# Side-chain requirements for a minibinder against a bacterial acylphosphatase

The target was an acylphosphatase from an Opitutae bacterium, with the sequence: MAEKSEYRRVRIVYSGRVQGVGFRWQVEREASGFEVTGFVRNLSDGTVEMMVEGKRVETCRMIEAVERRLRDYWKSKTEDEREGEPQFDGFSIDYL

The starting design was a helical minibinder of 85 residues: SAAAARRYEELQARGVASMTIAERIESLDYELQQVEGRYRRLSEDLRAARERGDTEGARAIRAEMRSIKRERRRLVAQIRALFRQ

Co-folded model of the target and the binder:
Amino acid sequence: MAEKSEYRRVRIVYSGRVQGVGFRWQVEREASGFEVTGFVRNLSDGTVEMMVEGKRVETCRMIEAVERRLRDYWKSKTEDEREGEPQFDGFSIDYL
Amino acid sequence: SAAAARRYEELQARGVASMTIAERIESLDYELQQVEGRYRRLSEDLRAARERGDTEGARAIRAEMRSIKRERRRLVAQIRALFRQ
């Protein structure tokens, strides 16, 4: 109950002017200021996928910082929580 | 996207000397996105070549994909160097 709800993994897909404009790089920069792990990558449909894993409060703060920093770039998003044990060691851009 | 392409062309027309560090990162990220797109298209072509048994074509495509991975690494290194400034 307590430990599982304390940690989470969140998948967010951003739509808008998000590819080829420095978006992934700004996400990585923001992530470095938070104790989170995961990745950010371009998807073939023109969107950006961000996966964030960590303590609930920290993930919320990181996501808020990213979305505020990049407000003029993204227009809409989808968001869902993924379950399972921690999967990531750091935060990085996933190329390809 | 057409908006990203238009923005990239506007930055290029001004010249690198007139770009801020953020604009240089933006411009290089556009180039990186193009390289990633080319890699994806080649990956699809490789699958097709293998399905039809075109071993010579598959080898040529893999060689091109290796070249594109090298270009991607160079672009990534350039962007990371700008963050250190």

The site on the target comprised a loop from Arg17 to Gly22, a helix bearing Arg24, Trp25, Glu28 and Arg29, and the C-terminal Tyr95 and Leu96. The binder faced it with its second and third helices. All structures and effects on binding were computed, not measured. Each step altered the best design so far, termed the reference, and its substitutions were discarded unless they improved on it.

## The target's loop and helix

The first step put isoleucine in place of binder Asp29, leucine in place of Val76 and tyrosine in place of Arg80, after which predicted affinity was greatly reduced. The variant could not be placed reliably. Asp29 had hydrogen-bonded to the target's loop backbone and paired with target Arg24, while Arg80 had paired with target Glu28. Neither replacement could form a salt bridge, although no single substitution could be blamed.

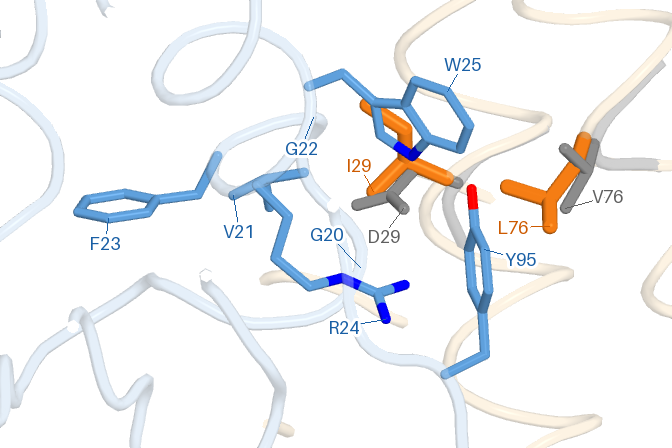
Isoleucine in place of Asp29 and leucine in place of Val76, overlaid on the earlier pose near target Arg24, Trp25 and Tyr95, with old side chains gray, new ones orange and target residues blue. Here and below, any dashes link polar atoms that lie close in one sampled model; the text counts only contacts that most of the models share.

Per the model, serine in place of Tyr30 probably did not alter affinity. Both side chains lay against target Gly20, suggesting that the ring was dispensable. Binder Glu26 exchanged its salt bridge to target Arg17 for a hydrogen bond to target Tyr73.

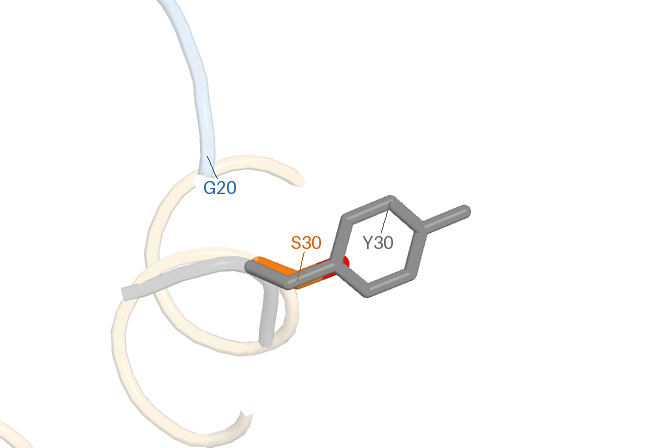
Serine in place of Tyr30, beside target Gly20.

Tyrosine in place of Leu32, asparagine in place of Gln33 and threonine in place of Ile79 were predicted to impair recognition severely. Position 32 left target Tyr95 for target Arg24 and Ile93, and position 33 switched its hydrogen bonding from target Gln19 to Arg24 and Asn42. Thr79 still met target Trp25, but binder Glu36 lost its bond to the target's Leu96 backbone, suggesting a loosened hold on the tail.

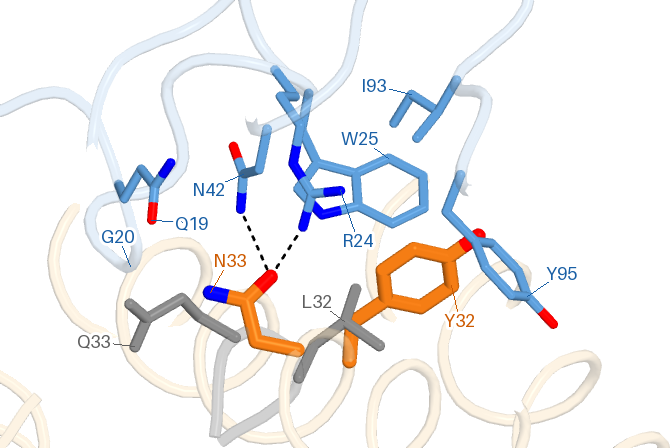
Tyrosine in place of Leu32 and asparagine in place of Gln33, among target Gln19, Arg24, Trp25, Asn42 and Tyr95.

With valine in place of Ile25, phenylalanine in place of Arg40 and valine in place of Ile68, predicted affinity improved, and this variant became the reference. Val25 settled against target Trp25, which isoleucine had only grazed, and binder Asp29 gained a hydrogen bond to the target's Gly20 backbone. Phe40 merely brushed target Leu96, and position 68 stayed clear of the interface. Closer seating on the tryptophan may have helped, but the substitutions were not tested separately.

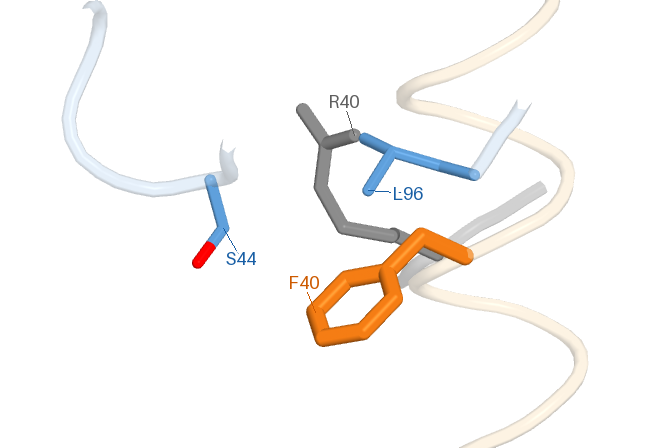
Phenylalanine in place of Arg40, near target Ser44 and Leu96.

Per the model, leucine in place of Ile79 probably lowered affinity. Both isomers rested on target Trp25, so the contacts did not explain the loss.

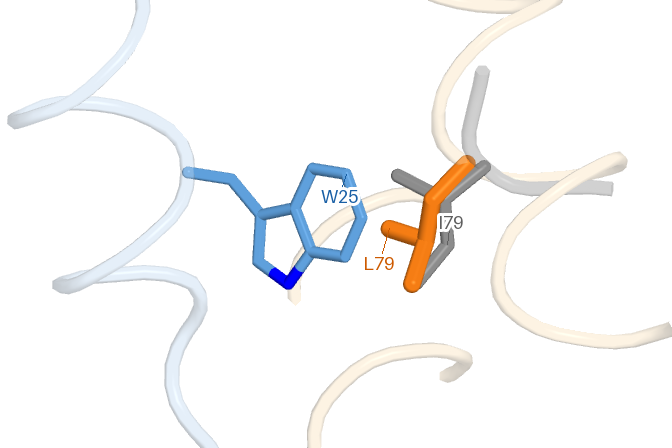
Leucine in place of Ile79, against target Trp25.

## Polar residues of the binder's second helix

Isoleucine in place of Gln33, valine in place of Glu36 and tryptophan in place of Phe40 sharply impaired modelled recognition. Ile33 stayed on the target loop without hydrogen-bonding to Gln19, and Val36 forfeited both the salt bridge to target Arg24 and the backbone bond to target Leu96. Trp40 remained peripheral. Nonpolar contact apparently could not replace these polar links.

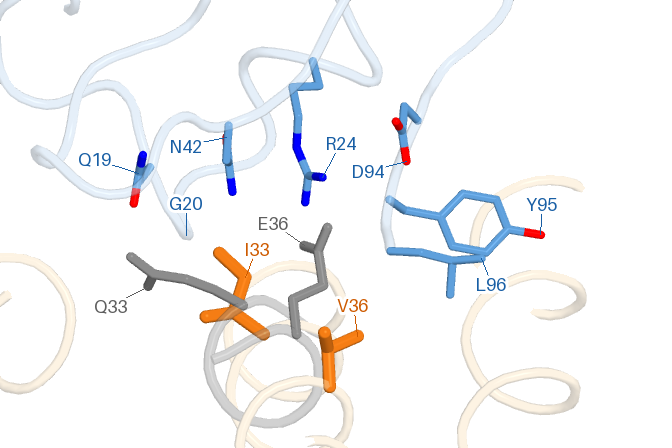
Isoleucine in place of Gln33 and valine in place of Glu36, near target Gln19, Arg24 and Leu96.

After tyrosine in place of Glu26, asparagine in place of Tyr30 and glutamine in place of Ile79, predicted affinity fell steeply. The original residues had touched target Val21, Gly20 and Trp25, respectively. No dependable complex emerged, leaving the cause uncertain, although a polar amide would plausibly cover the tryptophan less well than isoleucine.

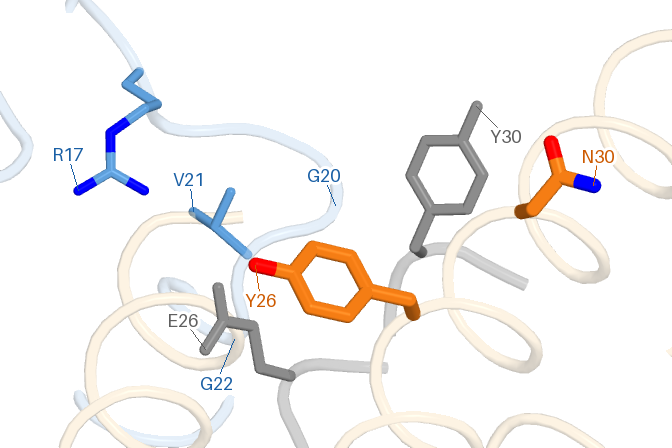
Tyrosine in place of Glu26 and asparagine in place of Tyr30, overlaid on the earlier pose near target Arg17, Gly20 and Val21.

## Around target Trp25

Per the model, isoleucine in place of Phe40, alanine in place of Ile79 and leucine in place of Phe83 probably lowered affinity greatly. Ala79 and Leu83 still reached target Trp25, but being smaller presumably buried less of it. Ile40 met target Leu96, yet binder Glu36 and Arg72 lost their bonds to that residue's backbone, and binder Leu32 parted from target Tyr95.

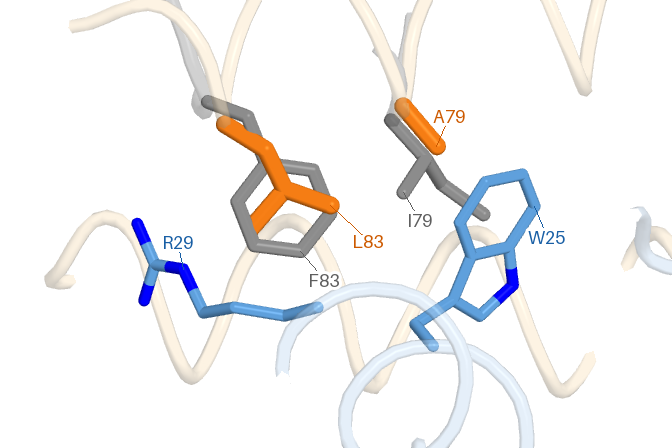
Leucine in place of Phe83 and alanine in place of Ile79, beside target Trp25 and Arg29.

Glutamate in place of Arg80 was predicted to impair recognition severely. Contact with target Trp25 persisted, but the salt bridge to target Glu28 vanished, and the reversed charge probably turned attraction into repulsion. Binder Asp29 also lost its hydrogen bonds to target Gly20 and Trp25.

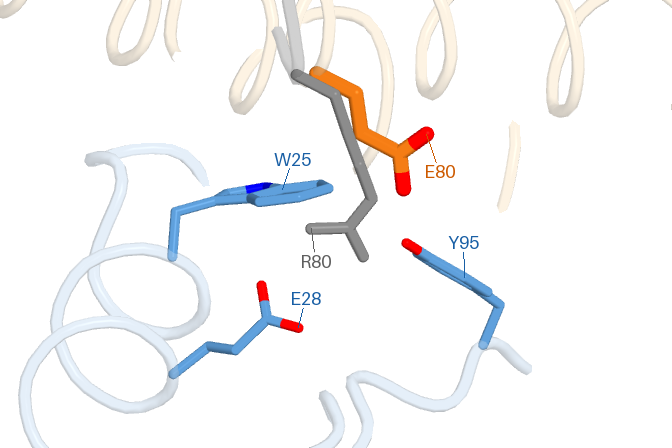
Glutamate in place of Arg80, near target Trp25, Glu28 and Tyr95.

With arginine in place of both Leu32 and Gln33, and valine in place of Ile79, computed affinity was greatly reduced. The model found no convincing arrangement of the two proteins. Leu32 had lain against target Trp25 and Tyr95, and long cationic side chains may have been unwelcome so near target Arg24.

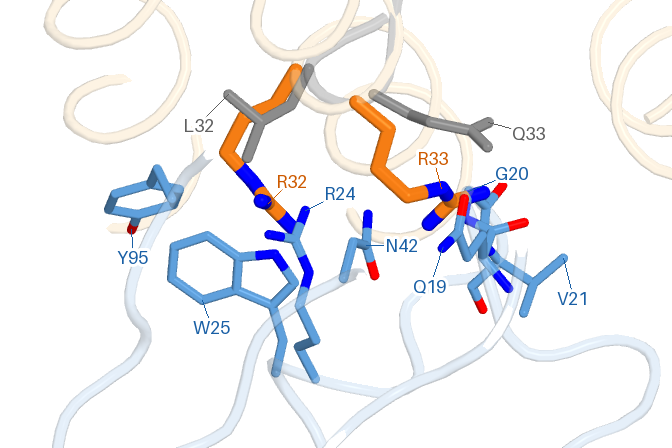
Arginine in place of Leu32 and Gln33, overlaid on the earlier pose near target Gln19, Arg24, Trp25 and Tyr95.

## The middle of the binder's second helix

Per the model, threonine in place of Gln33 probably boosted affinity, and it was carried into the reference. Glutamine had hydrogen-bonded to target Gln19, whereas threonine bonded to the target's Gly20 backbone and to its Asn42. The short hydroxyl-bearing side chain thus linked the loop to a neighbouring strand, perhaps with less flexibility to lose on binding.

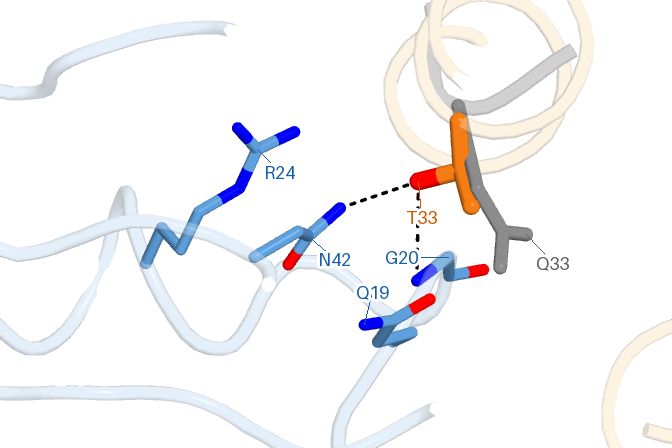
Threonine in place of Gln33, among target Gln19, Gly20, Arg24 and Asn42.

Isoleucine in place of Leu32 impaired predicted recognition. It kept contact with target Trp25 but not Tyr95, binder Thr33 lost its new hydrogen bonds, and binder Arg72 approached the like-charged target Arg24. Branching nearer the backbone may have shifted the seating of the helix.

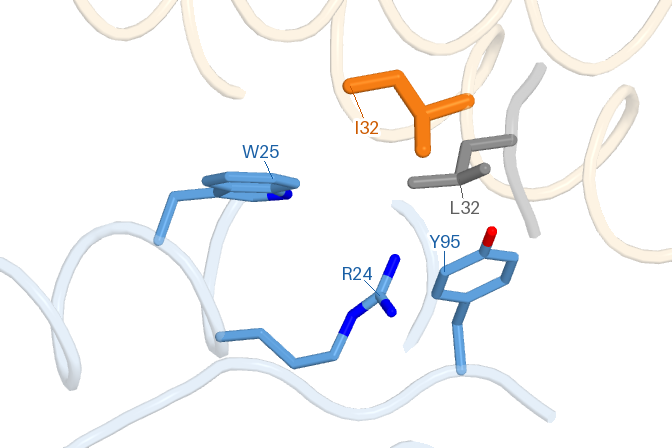
Isoleucine in place of Leu32, near target Arg24, Trp25 and Tyr95.

## The rim, the centre and the target's tail

Predicted affinity after methionine in place of Ala22 was essentially unchanged, and the reference kept alanine. The longer side chain reached target Gln26 where alanine had made no lasting contact, but this addition at the rim seemed to matter little.

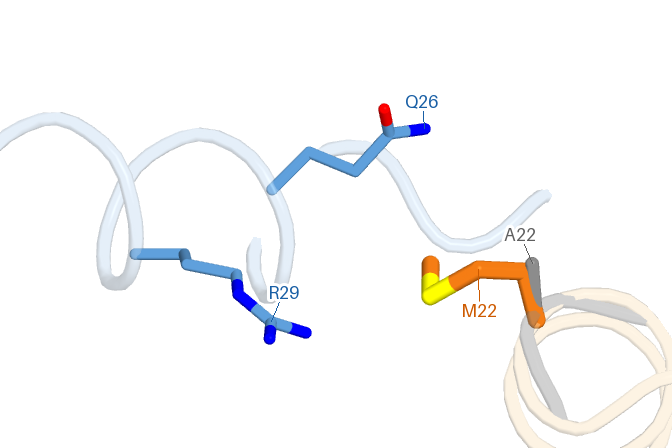
Methionine in place of Ala22, near target Gln26 and Arg29.

Per the model, methionine in place of Ala22 with aspartate in place of both Phe40 and Arg72 probably lowered affinity. Met22 again reached target Gln26, but Asp40 lost the contact that phenylalanine now made with target Ser44. Asp72 touched target Leu96, lacking arginine's bond to that backbone and its contact with target Tyr95. Binder Leu32 and Glu36 also left that tyrosine, suggesting a weaker hold on the tail.

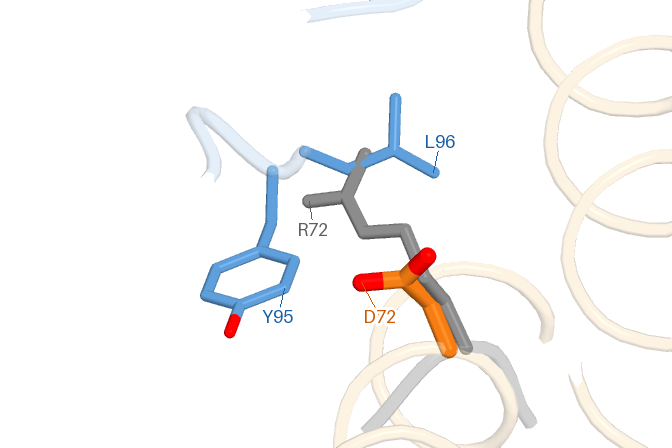
Aspartate in place of Arg72 in the combined variant, beside target Tyr95 and Leu96.

Histidine in place of both Asp29 and Tyr39, with lysine in place of Arg72, was predicted to impair recognition severely. No trustworthy pose resulted. Asp29 had bonded to the backbone of target Gly20, Val21 and Gly22 and to target Arg24 and Trp25. A bulkier, largely neutral imidazole probably could not sustain that network, although the accompanying substitutions may have contributed.

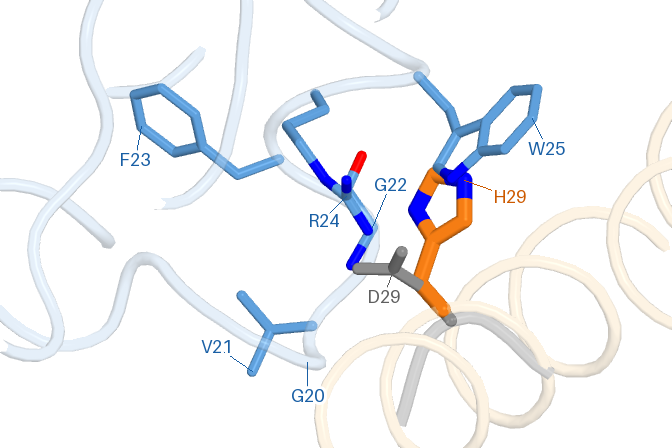
Histidine in place of Asp29, overlaid on the earlier pose beside target Gly20 through Trp25.

Computed affinity after methionine in place of Leu32 was greatly reduced. Methionine still touched target Trp25 and Tyr95, so its own contacts did not account for the drop. However, binder Thr33 no longer lay against target Gly20, and binder Glu36 lost its contact with target Tyr95 and its backbone bond to target Leu96. As with isoleucine, a change of shape here seemed to unsettle the neighbours.

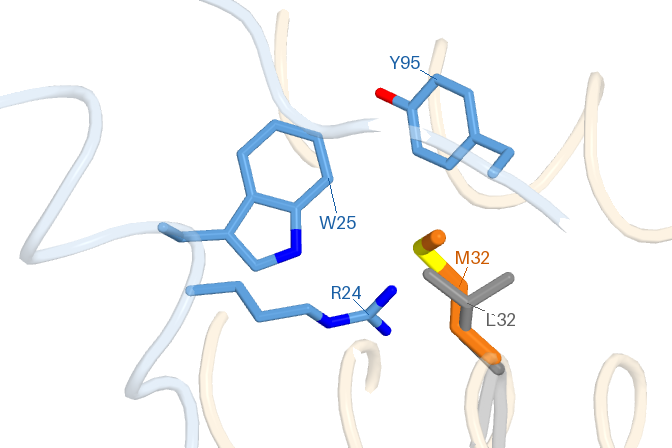
Methionine in place of Leu32, near target Arg24, Trp25 and Tyr95.

Per the model, aspartate in place of Arg72 alone probably lowered affinity. Binder positions 72 and 36 both lost contact with target Tyr95 and their bonds to the target's Leu96 backbone, and new contacts from binder Tyr39 and Lys69 to that leucine did not compensate. This substitution thus sufficed for a loss, perhaps because an acid was repelled by the target's terminal carboxylate.

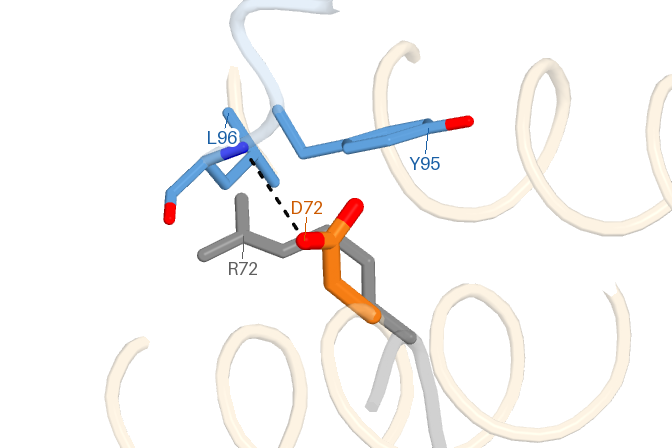
Aspartate in place of Arg72 alone, beside target Tyr95 and Leu96.

## What the predictions favored

The best design carried Val25, Thr33, Phe40 and Val68, and was predicted to bind far better than the start, through a confidently modelled interface. Its sequence was: SAAAARRYEELQARGVASMTIAERVESLDYELTQVEGRYFRLSEDLRAARERGDTEGARAIRAEMRSVKRERRRLVAQIRALFRQ

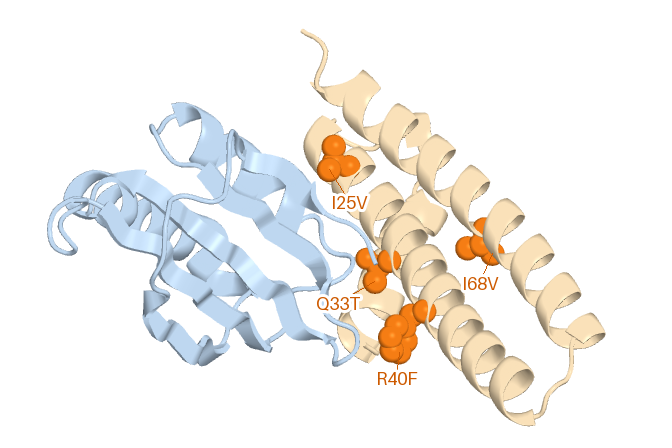
The final complex, with the target pale blue, the binder pale orange and side chains differing from the start as orange spheres.

At the target's loop, the predictions favored a compact carboxylate at binder position 29, bonding to the backbone and pairing with target Arg24, and threonine at 33, bridging target Gly20 and Asn42. Around target Trp25, they favored a close-fitting nonpolar surface of binder Val25, Leu32, Ile79 and Phe83. Shape mattered here, since even isomers fared worse at 32 and 79. Complementary charges completed the interface, with binder Arg80 facing target Glu28, binder Glu36 facing target Arg24, and binder Arg72 holding the target's C-terminus.

Binder positions 22 and 30 tolerated the single substitutions tried. The predictions argued against acids at 72 or 80, against reshaping Leu32 or Ile79 and, on the evidence of combined substitutions only, against removing the carboxylates at 29 and 36.